The target is PII interaction protein X (PipX), a small cyanobacterial protein that partners the signalling protein PII. The binder is an antibody Fv.

Target sequence: MSTETYLNHPNFGLLFRICLVGEGKELFATLYAHRLFFLVSSGPNGLSFEPTGRVEAKQLIEQRLRMIRRTGQQIEYDQLQKAYKQAF

Starting Fv: VH: QVQLQQPGAELVKPGASVRLSCKASGYTSKFAIYYWVRQRPGQGLQSIGGIYTGEGEANFNERFKTKATLTVDKSSSIAYLQLNSLTSEDSAVYYCTRLEVTKSGDGDWYWGQGTLVTVSA VL: DIQMTQTTSSLSASLGDRVTISCRASQDIYKNLNWYQQKPDGTVKLLIYYASKLQSGVSSRFSGSGSGTDYSLTIKNLEQEDIATYFCQQNLMFPYTFGGGTKLEIK

Predicted complex (target, then binder):
């Protein structure tokens, strides 16, 4: 399930949601600071924030864009393109 | 544990430039941001700017945008702050800090001892 | 920029006392607030992050609280080693700004 558009990371401040990436994980990036990327998932002890590199984040976004295009979801596609431009 | 080594002092003339170094050791993550902070005598702390150790550009506090340049030498793990067109108002202690992104996604923030920059004729 | 205010610039207290240091942000910072200790020799140490979380290796005599715009640091059972200047810092939005500091002296 899509969770929230924004999350508050204790050490890195506000994060914004980019997209679903599968297996219960969502890609988030820092909003008001140097761009760091996190794969966020729910676990038994709350949210898990797995850091990921810039190249991997781009690849995940591109993979999601291809999936959305294949299924014809234009609104989600446009939203993800905007998030991609904001993150990079 | 992460340690940040800075030279103790620099003496420079007005109008000159200085490049301050910050050698990092003991870290285990390549995801980190260096933030530089200055403290003028008897005053509080001011953020100067930050630079990510990976891909990306430096961010600056607007007050320092033309005064400061940030770089990182990834191979040696040395971060640099260059200050230009120095005046007596730039005499301060300059702290290097490193915000480490751990494998678990937590952040740990480390501080160097600071470099005292004195701008004097 | 988010302005951080510590209205008390200095405090004097006795060994064993409890003191509270206040910090106010110019806007809601959603608990993105750190507390630092700066010793007289200039060394700086993170004490509290996310308003109330104790940094690893820091004494439980330190605690933080607050939300919205109003935050505080409490130091229990003051010890000689607590002589320092204490700064708050917001880390919601770059540039990360600091309060003016509160200098703690022990009689």
């Amino acid at each position: 399930m899509s969770t929230e558009t924004y999350l508050n990371h204790p050490n890195f401040g506000l994060l914004f949601r980019i997209c679903l990436v599968g297996e219960g994980k969502e890609l988030f990036a820092t909003l008001y600071a140097h761009r760091l990327f996190f794969l966020v998932s729910s676990g038994p002890n709350g949210l898990s924030f797995e850091p990921t590199g810039r190249v991997e984040a781009k690849q995940l976004i591109e993979q999601r864009l291809r999936m959305i295009r294949r299924t014809g979801q234009q609104i989600e596609y446009d939203q993800l393109q905007k998030a991609y431009k904001q993150a990079f | 544990q992460v340690q940040l080594q800075q030279p103790g002092a620099e003496l420079v003339k007005p109008g000159a430039s200085v490049r301050l170094s910050c050698k990092a050791s003991g870290y285990t993550s390549k995801f980190a941001i260096y933030y530089w902070v200055r403290q003028r005598p008897g005053q509080g702390l001011q953020s100067i700017g930050g630079i990510y150790t990976g891909e990306g550009e430096a961010n600056f506090n607007e007050r320092f945008k033309t005064k400061a340049t940030l770089t990182v030498d990834k191979s040696s793990s040395i971060a640099y702050l260059q200050l230009n067109s120095l005046t007596s108002e730039d005499s301060a202690v300059y702290y290097c800090t490193r915000l480490e992104v751990t494998k678990s996604g937590d952040g740990d923030w480390y501080w160097g001892q600071g470099t005292l920059v004195t701008v004097s004729a | 920029d988010i302005q951080m205010t510590q209205t008390t610039s200095s405090l004097s207290a006795s060994l064993g006392d409890r003191v509270t240091i206040s910090c106010r942000a110019s806007q809601d910072i959603y608990k993105n607030l750190n507390w630092y200790q700066q010793k007289p020799d200039g060394t700086v140490k993170l004490l509290i992050y996310y308003a109330s979380k104790l940094q690893s290796g820091v004494s439980s005599r330190f605690s933080g609280s607050g939300s919205g715009t109003d935050y505080s640091l409490t130091i229990k059972n003051l010890e000689q080693e607590d002589i320092a200047t204490y700064f708050c810092q917001q880390n919601l939005m770059f540039p990360y700004t600091f309060g003016g500091g509160t200098k703690l002296e022990i009689k």

The site combines the target's strand and loop residues from N8 to L14, a patch from Y32 to F38, and a stretch from S48 to the helical R54 and V55. Numbering is sequential along each chain, not by an antibody scheme. Binder residues are marked VH or VL, and all others belong to the target. Nothing here is measured in a laboratory: every structure and outcome is a computer prediction. Each round tests one replacement against the baseline, the best design up to that point.

## Round 1: VH G105→R

VH G105, in CDR-H3, hydrogen-bonds to H9 through its backbone. With arginine here the modelled interface improves, and the variant becomes the baseline.

VH R105 trades that bond for packing against P10 and F49. Nearby, VH L99 reaches N11, VH V101 reaches L36, and the backbone bond to N11 passes from VH G107 to VH D106. The gain probably comes from covering nonpolar surface that glycine cannot reach.

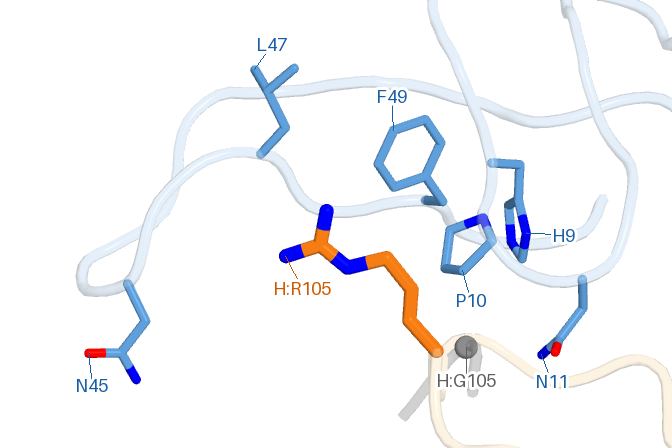
VH G105→R near H9, P10 and F49, with the old binder laid onto the new pose; in close-ups the old side chain is gray, the new one orange and target residues blue. Only one of the repeated predictions is pictured each time, with dashes for its possible hydrogen bonds; the text follows the consensus of the predictions, so the two can differ.

## Round 2: VH V101→I

VH V101, also in CDR-H3, sits against F12, L36 and P51. Isoleucine is predicted to be harmful, so valine stays.

VH I101 keeps those partners and adds F38, while VH F31 meets P51, T52 and G53. However, VH D106 loses its bond to N11. The extra methyl group may nudge the loop out of position in an already snug hydrophobic patch.

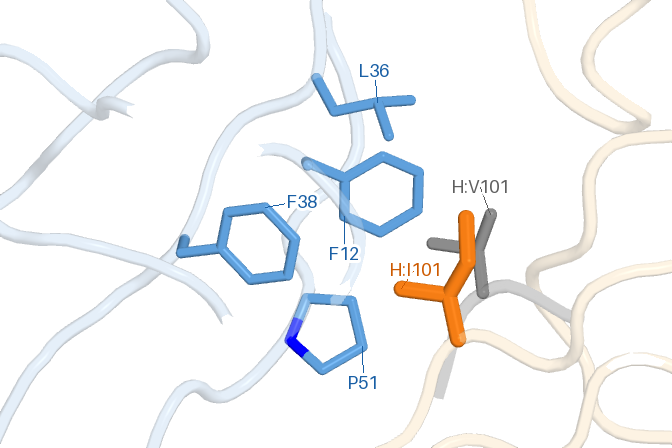
VH V101→I among F12, L36, F38 and P51.

## Round 3: VL L92→E

VL L92, in CDR-L3, only grazes G13, L14 and Y32. Glutamate is predicted to destabilize the complex severely and is discarded.

The variant has no reliable pose, so its contacts cannot be read. A carboxylate would plausibly lose water beside these uncharged residues without gaining a compensating partner.

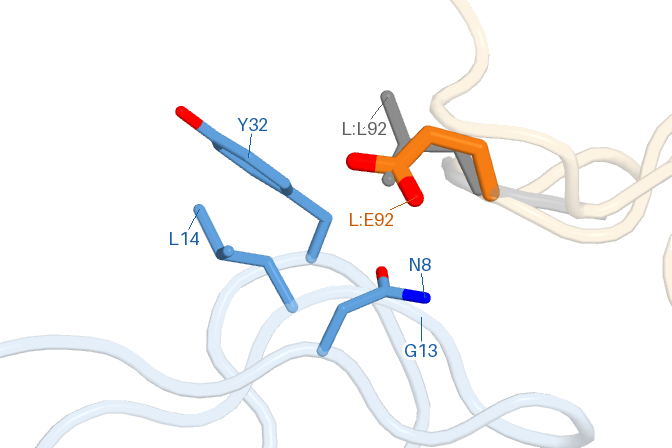
VL L92→E beside N8, G13, L14 and Y32.

## Round 4: VH S104→K

VH S104, in CDR-H3, lies at the margin of H9 and N11. Lysine is predicted to diminish binding, and the baseline stands.

VH K104 makes no persistent contact with the target. The added charge appears to earn nothing, but the contacts do not explain the loss.

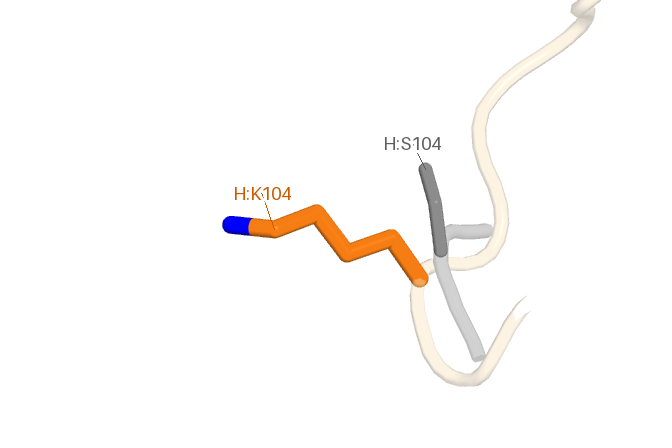
VH S104→K, with no target residue close enough to draw.

## Round 5: VH V101→F

Phenylalanine replaces the valine that rests on F12, L36 and P51. The modelled interface deteriorates sharply, and valine is retained.

No dependable placement emerges. Together with round 2, this suggests a size limit: both replacements are hydrophobic, and the larger does more harm.

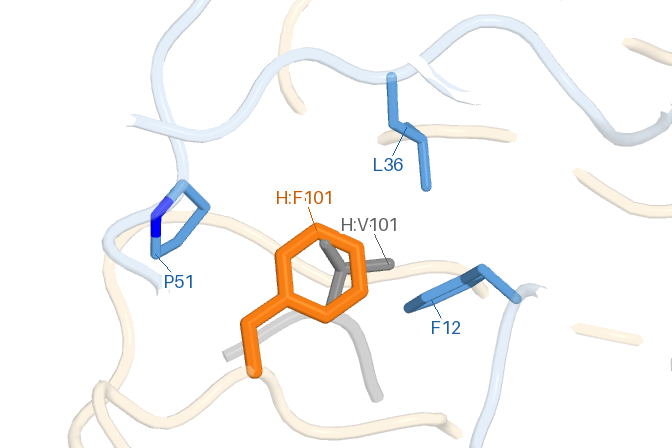
VH V101→F with F12, L36 and P51.

## Round 6: VL Y50→Q

VL Y50, in CDR-L2, lies against N8 and P10. Glutamine is predicted to be damaging and is not adopted.

VL Q50 touches only P10, and the bond from VH D106 to N11 disappears. New contacts of VH I33 with F12 and VH K103 with E50 do not compensate. A flat aromatic ring probably covers this proline-containing surface better than a flexible amide.

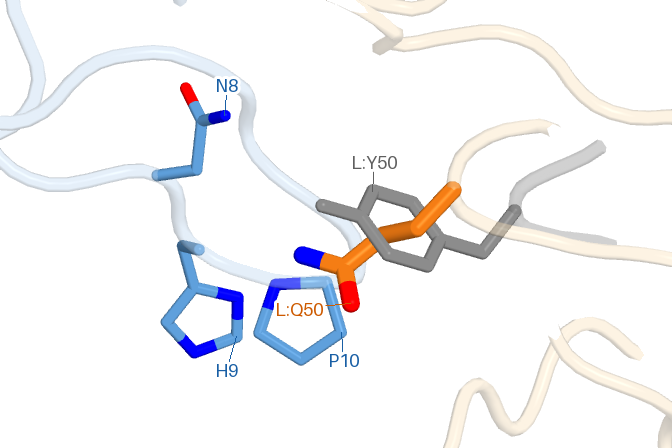
VL Y50→Q next to N8, H9 and P10.

## Round 7: VH R105→K

VH R105 leans on P10 and F49. Lysine is predicted to be harmless but offers no advantage, so arginine remains.

VH K105 preserves that packing and hydrogen-bonds to the L47 backbone, while VL Y50 gains a bond to N8. The tie suggests that the hydrocarbon stem common to both residues matters more than the type of charged tip.

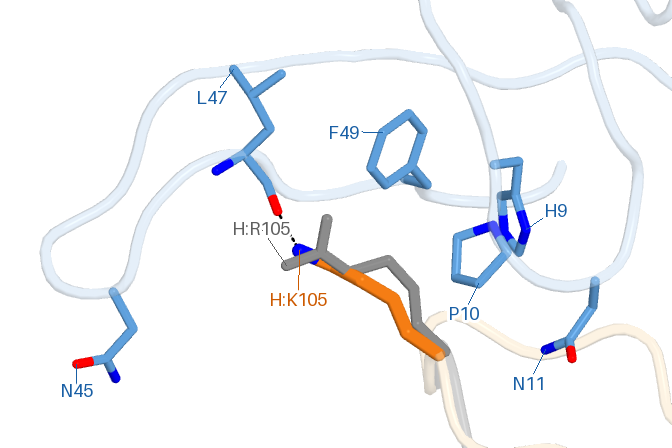
VH R105→K near P10, L47 and F49.

## Round 8: VH G107→V

VH G107, in CDR-H3, makes only slight contact with N11. Valine is predicted to destabilize the complex, and glycine is kept.

VH V107 presses on N11 and VH F31 gains P51 and G53, but VH L99 leaves N11 and VH R105 leaves P10. A branched side chain seems to crowd or reshape the loop at the expense of more useful contacts.

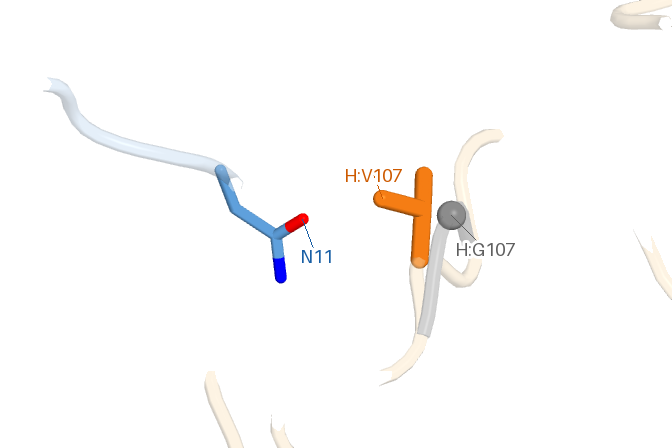
VH G107→V beside N11.

## Round 9: VH Y52→R

VH Y52, in CDR-H2, covers H34 and L36. Arginine is predicted to diminish binding greatly, leaving the baseline unchanged.

VH R52 retains L36 but loses H34, and contacts gained by VH F31 with P51, T52 and G53 do not rescue it. The ring's fit against the histidine is probably important, and a positive charge may be unwelcome near R35.

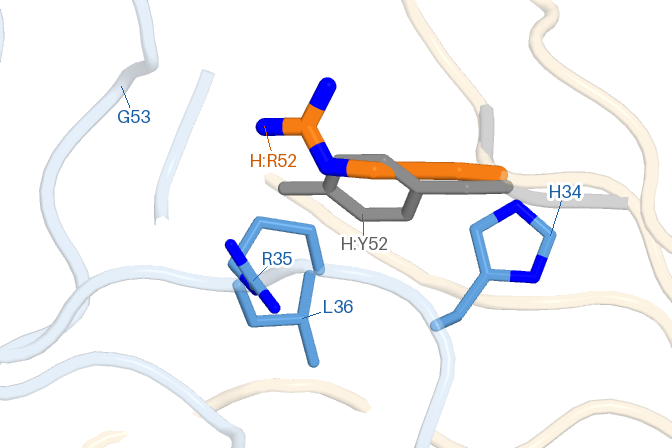
VH Y52→R with H34, R35, L36 and G53.

## Round 10: VL N32→D

VL N32, in CDR-L1, brushes N8, H9, P10 and G13. Aspartate is predicted to be highly damaging and is rejected.

The model cannot settle on a pose. The side chains are nearly identical in size, so chemistry is the likely cause: aspartate adds a negative charge and cannot donate hydrogen bonds to the target's backbone carbonyls.

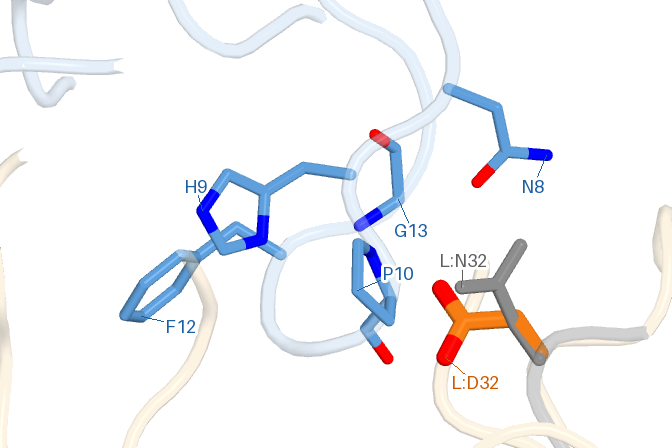
VL N32→D near N8, H9, P10 and G13, with the variant laid onto the earlier design's pose.

## Round 11: VH G50→R

VH G50, in CDR-H2, has no consistent target contact. With arginine the modelled interface deteriorates, so the replacement is dropped.

VH R50 reaches H34, but VH E55 loses its packing against R54. The added bulk may shift how CDR-H2 sits on the target.

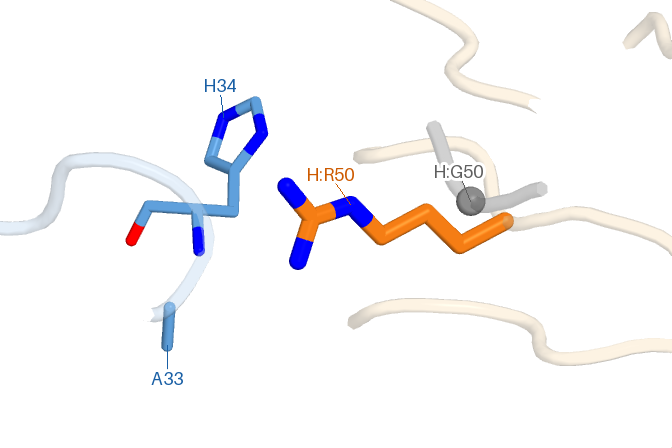
VH G50→R beside A33 and H34.

## Round 12: VH G50→Y

Tyrosine takes the place of the same non-contacting glycine. It is predicted to be harmful, and glycine again stays.

VH Y50 hydrogen-bonds to the H34 backbone with no evident loss elsewhere, so the contacts do not account for the result. That two different large residues both fare worse hints at limited room.

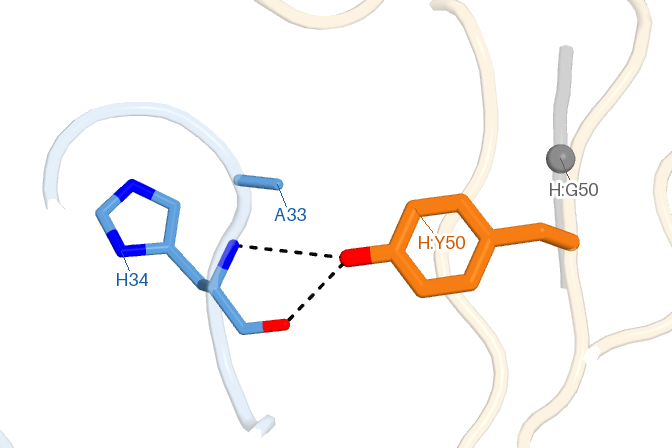
VH G50→Y beside A33 and H34.

## Round 13: VL L92→F

Phenylalanine replaces the leucine that skims G13, L14 and Y32. The change is predicted to boost binding and joins the baseline.

VL F92 packs against Y32, VL N32 now hydrogen-bonds to the backbone of H9 and P10, and VH F31 gains P51. The ring probably fills nonpolar space that leucine leaves loose and glutamate suits poorly. The new bonds from VL N32 also fit the explanation offered in round 10.

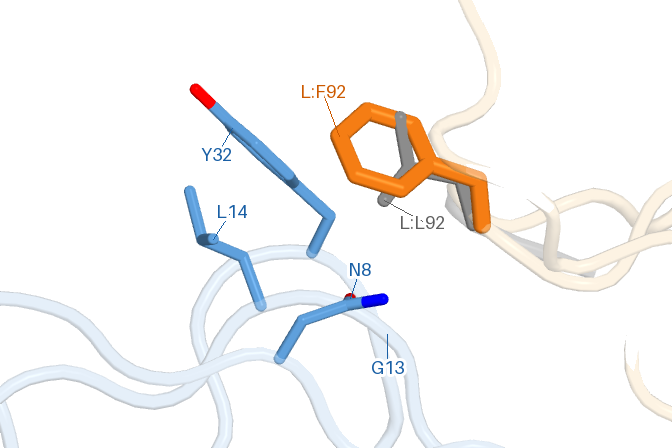
VL L92→F beside N8, G13, L14 and Y32.

## Round 14: VH R105→P

In the current baseline, VH R105 contacts P10 and F49 and hydrogen-bonds to the L47 backbone. Proline is predicted to be advantageous and is carried forward.

VH P105 gives up that bond but packs against H9 as well as P10 and F49. VH K103 gains a backbone-to-backbone bond with F49, while VH V101 loses L36. Positive charge is thus dispensable here. Proline likely supplies the same nonpolar cover as arginine and lysine while stiffening the loop in a favorable shape.

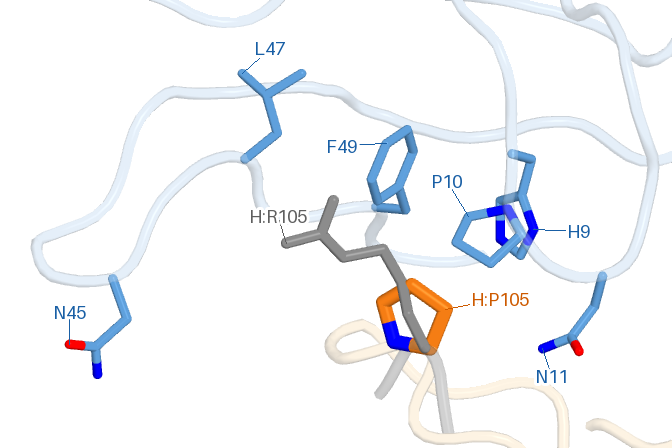
VH R105→P near H9, P10, L47 and F49.

## Round 15: VH E55→R

VH E55, in CDR-H2, packs against R54 and V55 and hydrogen-bonds to the V55 backbone. Arginine is predicted to destabilize the complex strongly, so glutamate is retained.

No trustworthy pose results. The charge reversal probably sets up repulsion with R54 and removes an acceptor for the backbone NH at the start of the helix.

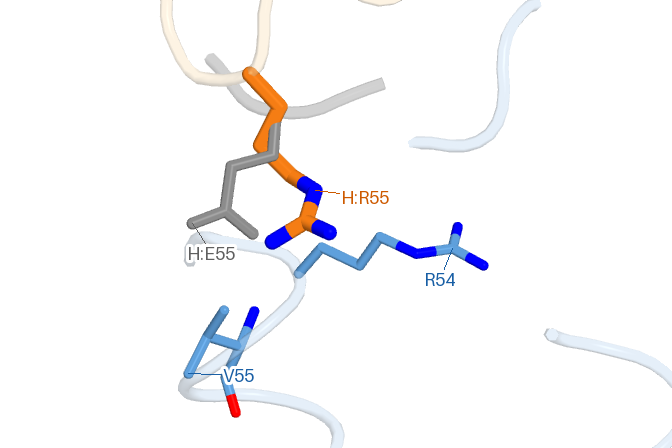
VH E55→R by R54 and V55, with the variant laid onto the earlier design's pose.

## The resulting design

The best design comes from round 14 and differs from the start by VH G105→P and VL L92→F. Its interface is modelled with confidence and is predicted to be far better than the starting one.

Final Fv: VH: QVQLQQPGAELVKPGASVRLSCKASGYTSKFAIYYWVRQRPGQGLQSIGGIYTGEGEANFNERFKTKATLTVDKSSSIAYLQLNSLTSEDSAVYYCTRLEVTKSPDGDWYWGQGTLVTVSA VL: DIQMTQTTSSLSASLGDRVTISCRASQDIYKNLNWYQQKPDGTVKLLIYYASKLQSGVSSRFSGSGSGTDYSLTIKNLEQEDIATYFCQQNFMFPYTFGGGTKLEIK

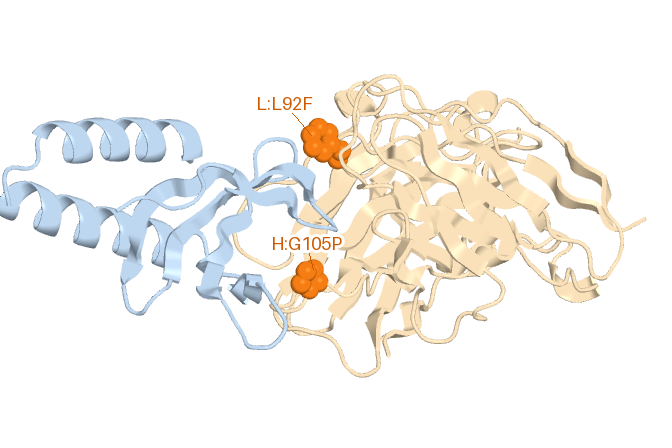
The whole final complex, with the target pale blue, the binder pale orange and side chains that differ from the start as orange spheres.

## What the predictions favor

The predictions favor closely fitted nonpolar packing from CDR-H3: valine at VH 101 against F12, F38 and P51, and proline at VH 105 against H9, P10 and F49. Aromatic rings are preferred at VH 52 over H34 and L36, at VL 50 over P10, and at VL 92 against G13, L14 and Y32.

Polar positions call for matched chemistry: a neutral hydrogen-bond donor at VL 32 for N8 and the H9–P10 backbone, and an acidic residue at VH 55 beside R54 and V55. VH L99 on N11 and F12, VL N91 at P10 and N11, and the backbone bond from VL F94 to Y32 also support the modelled interface, although these positions are not varied.

The changes to avoid are negative charge at VL 32 or VL 92, positive charge at VH 52, VH 55 or VH 104, and added bulk at VH 50, VH 101 or VH 107. In these models, an extra contact is no assurance of a better interface, particularly when it displaces existing ones.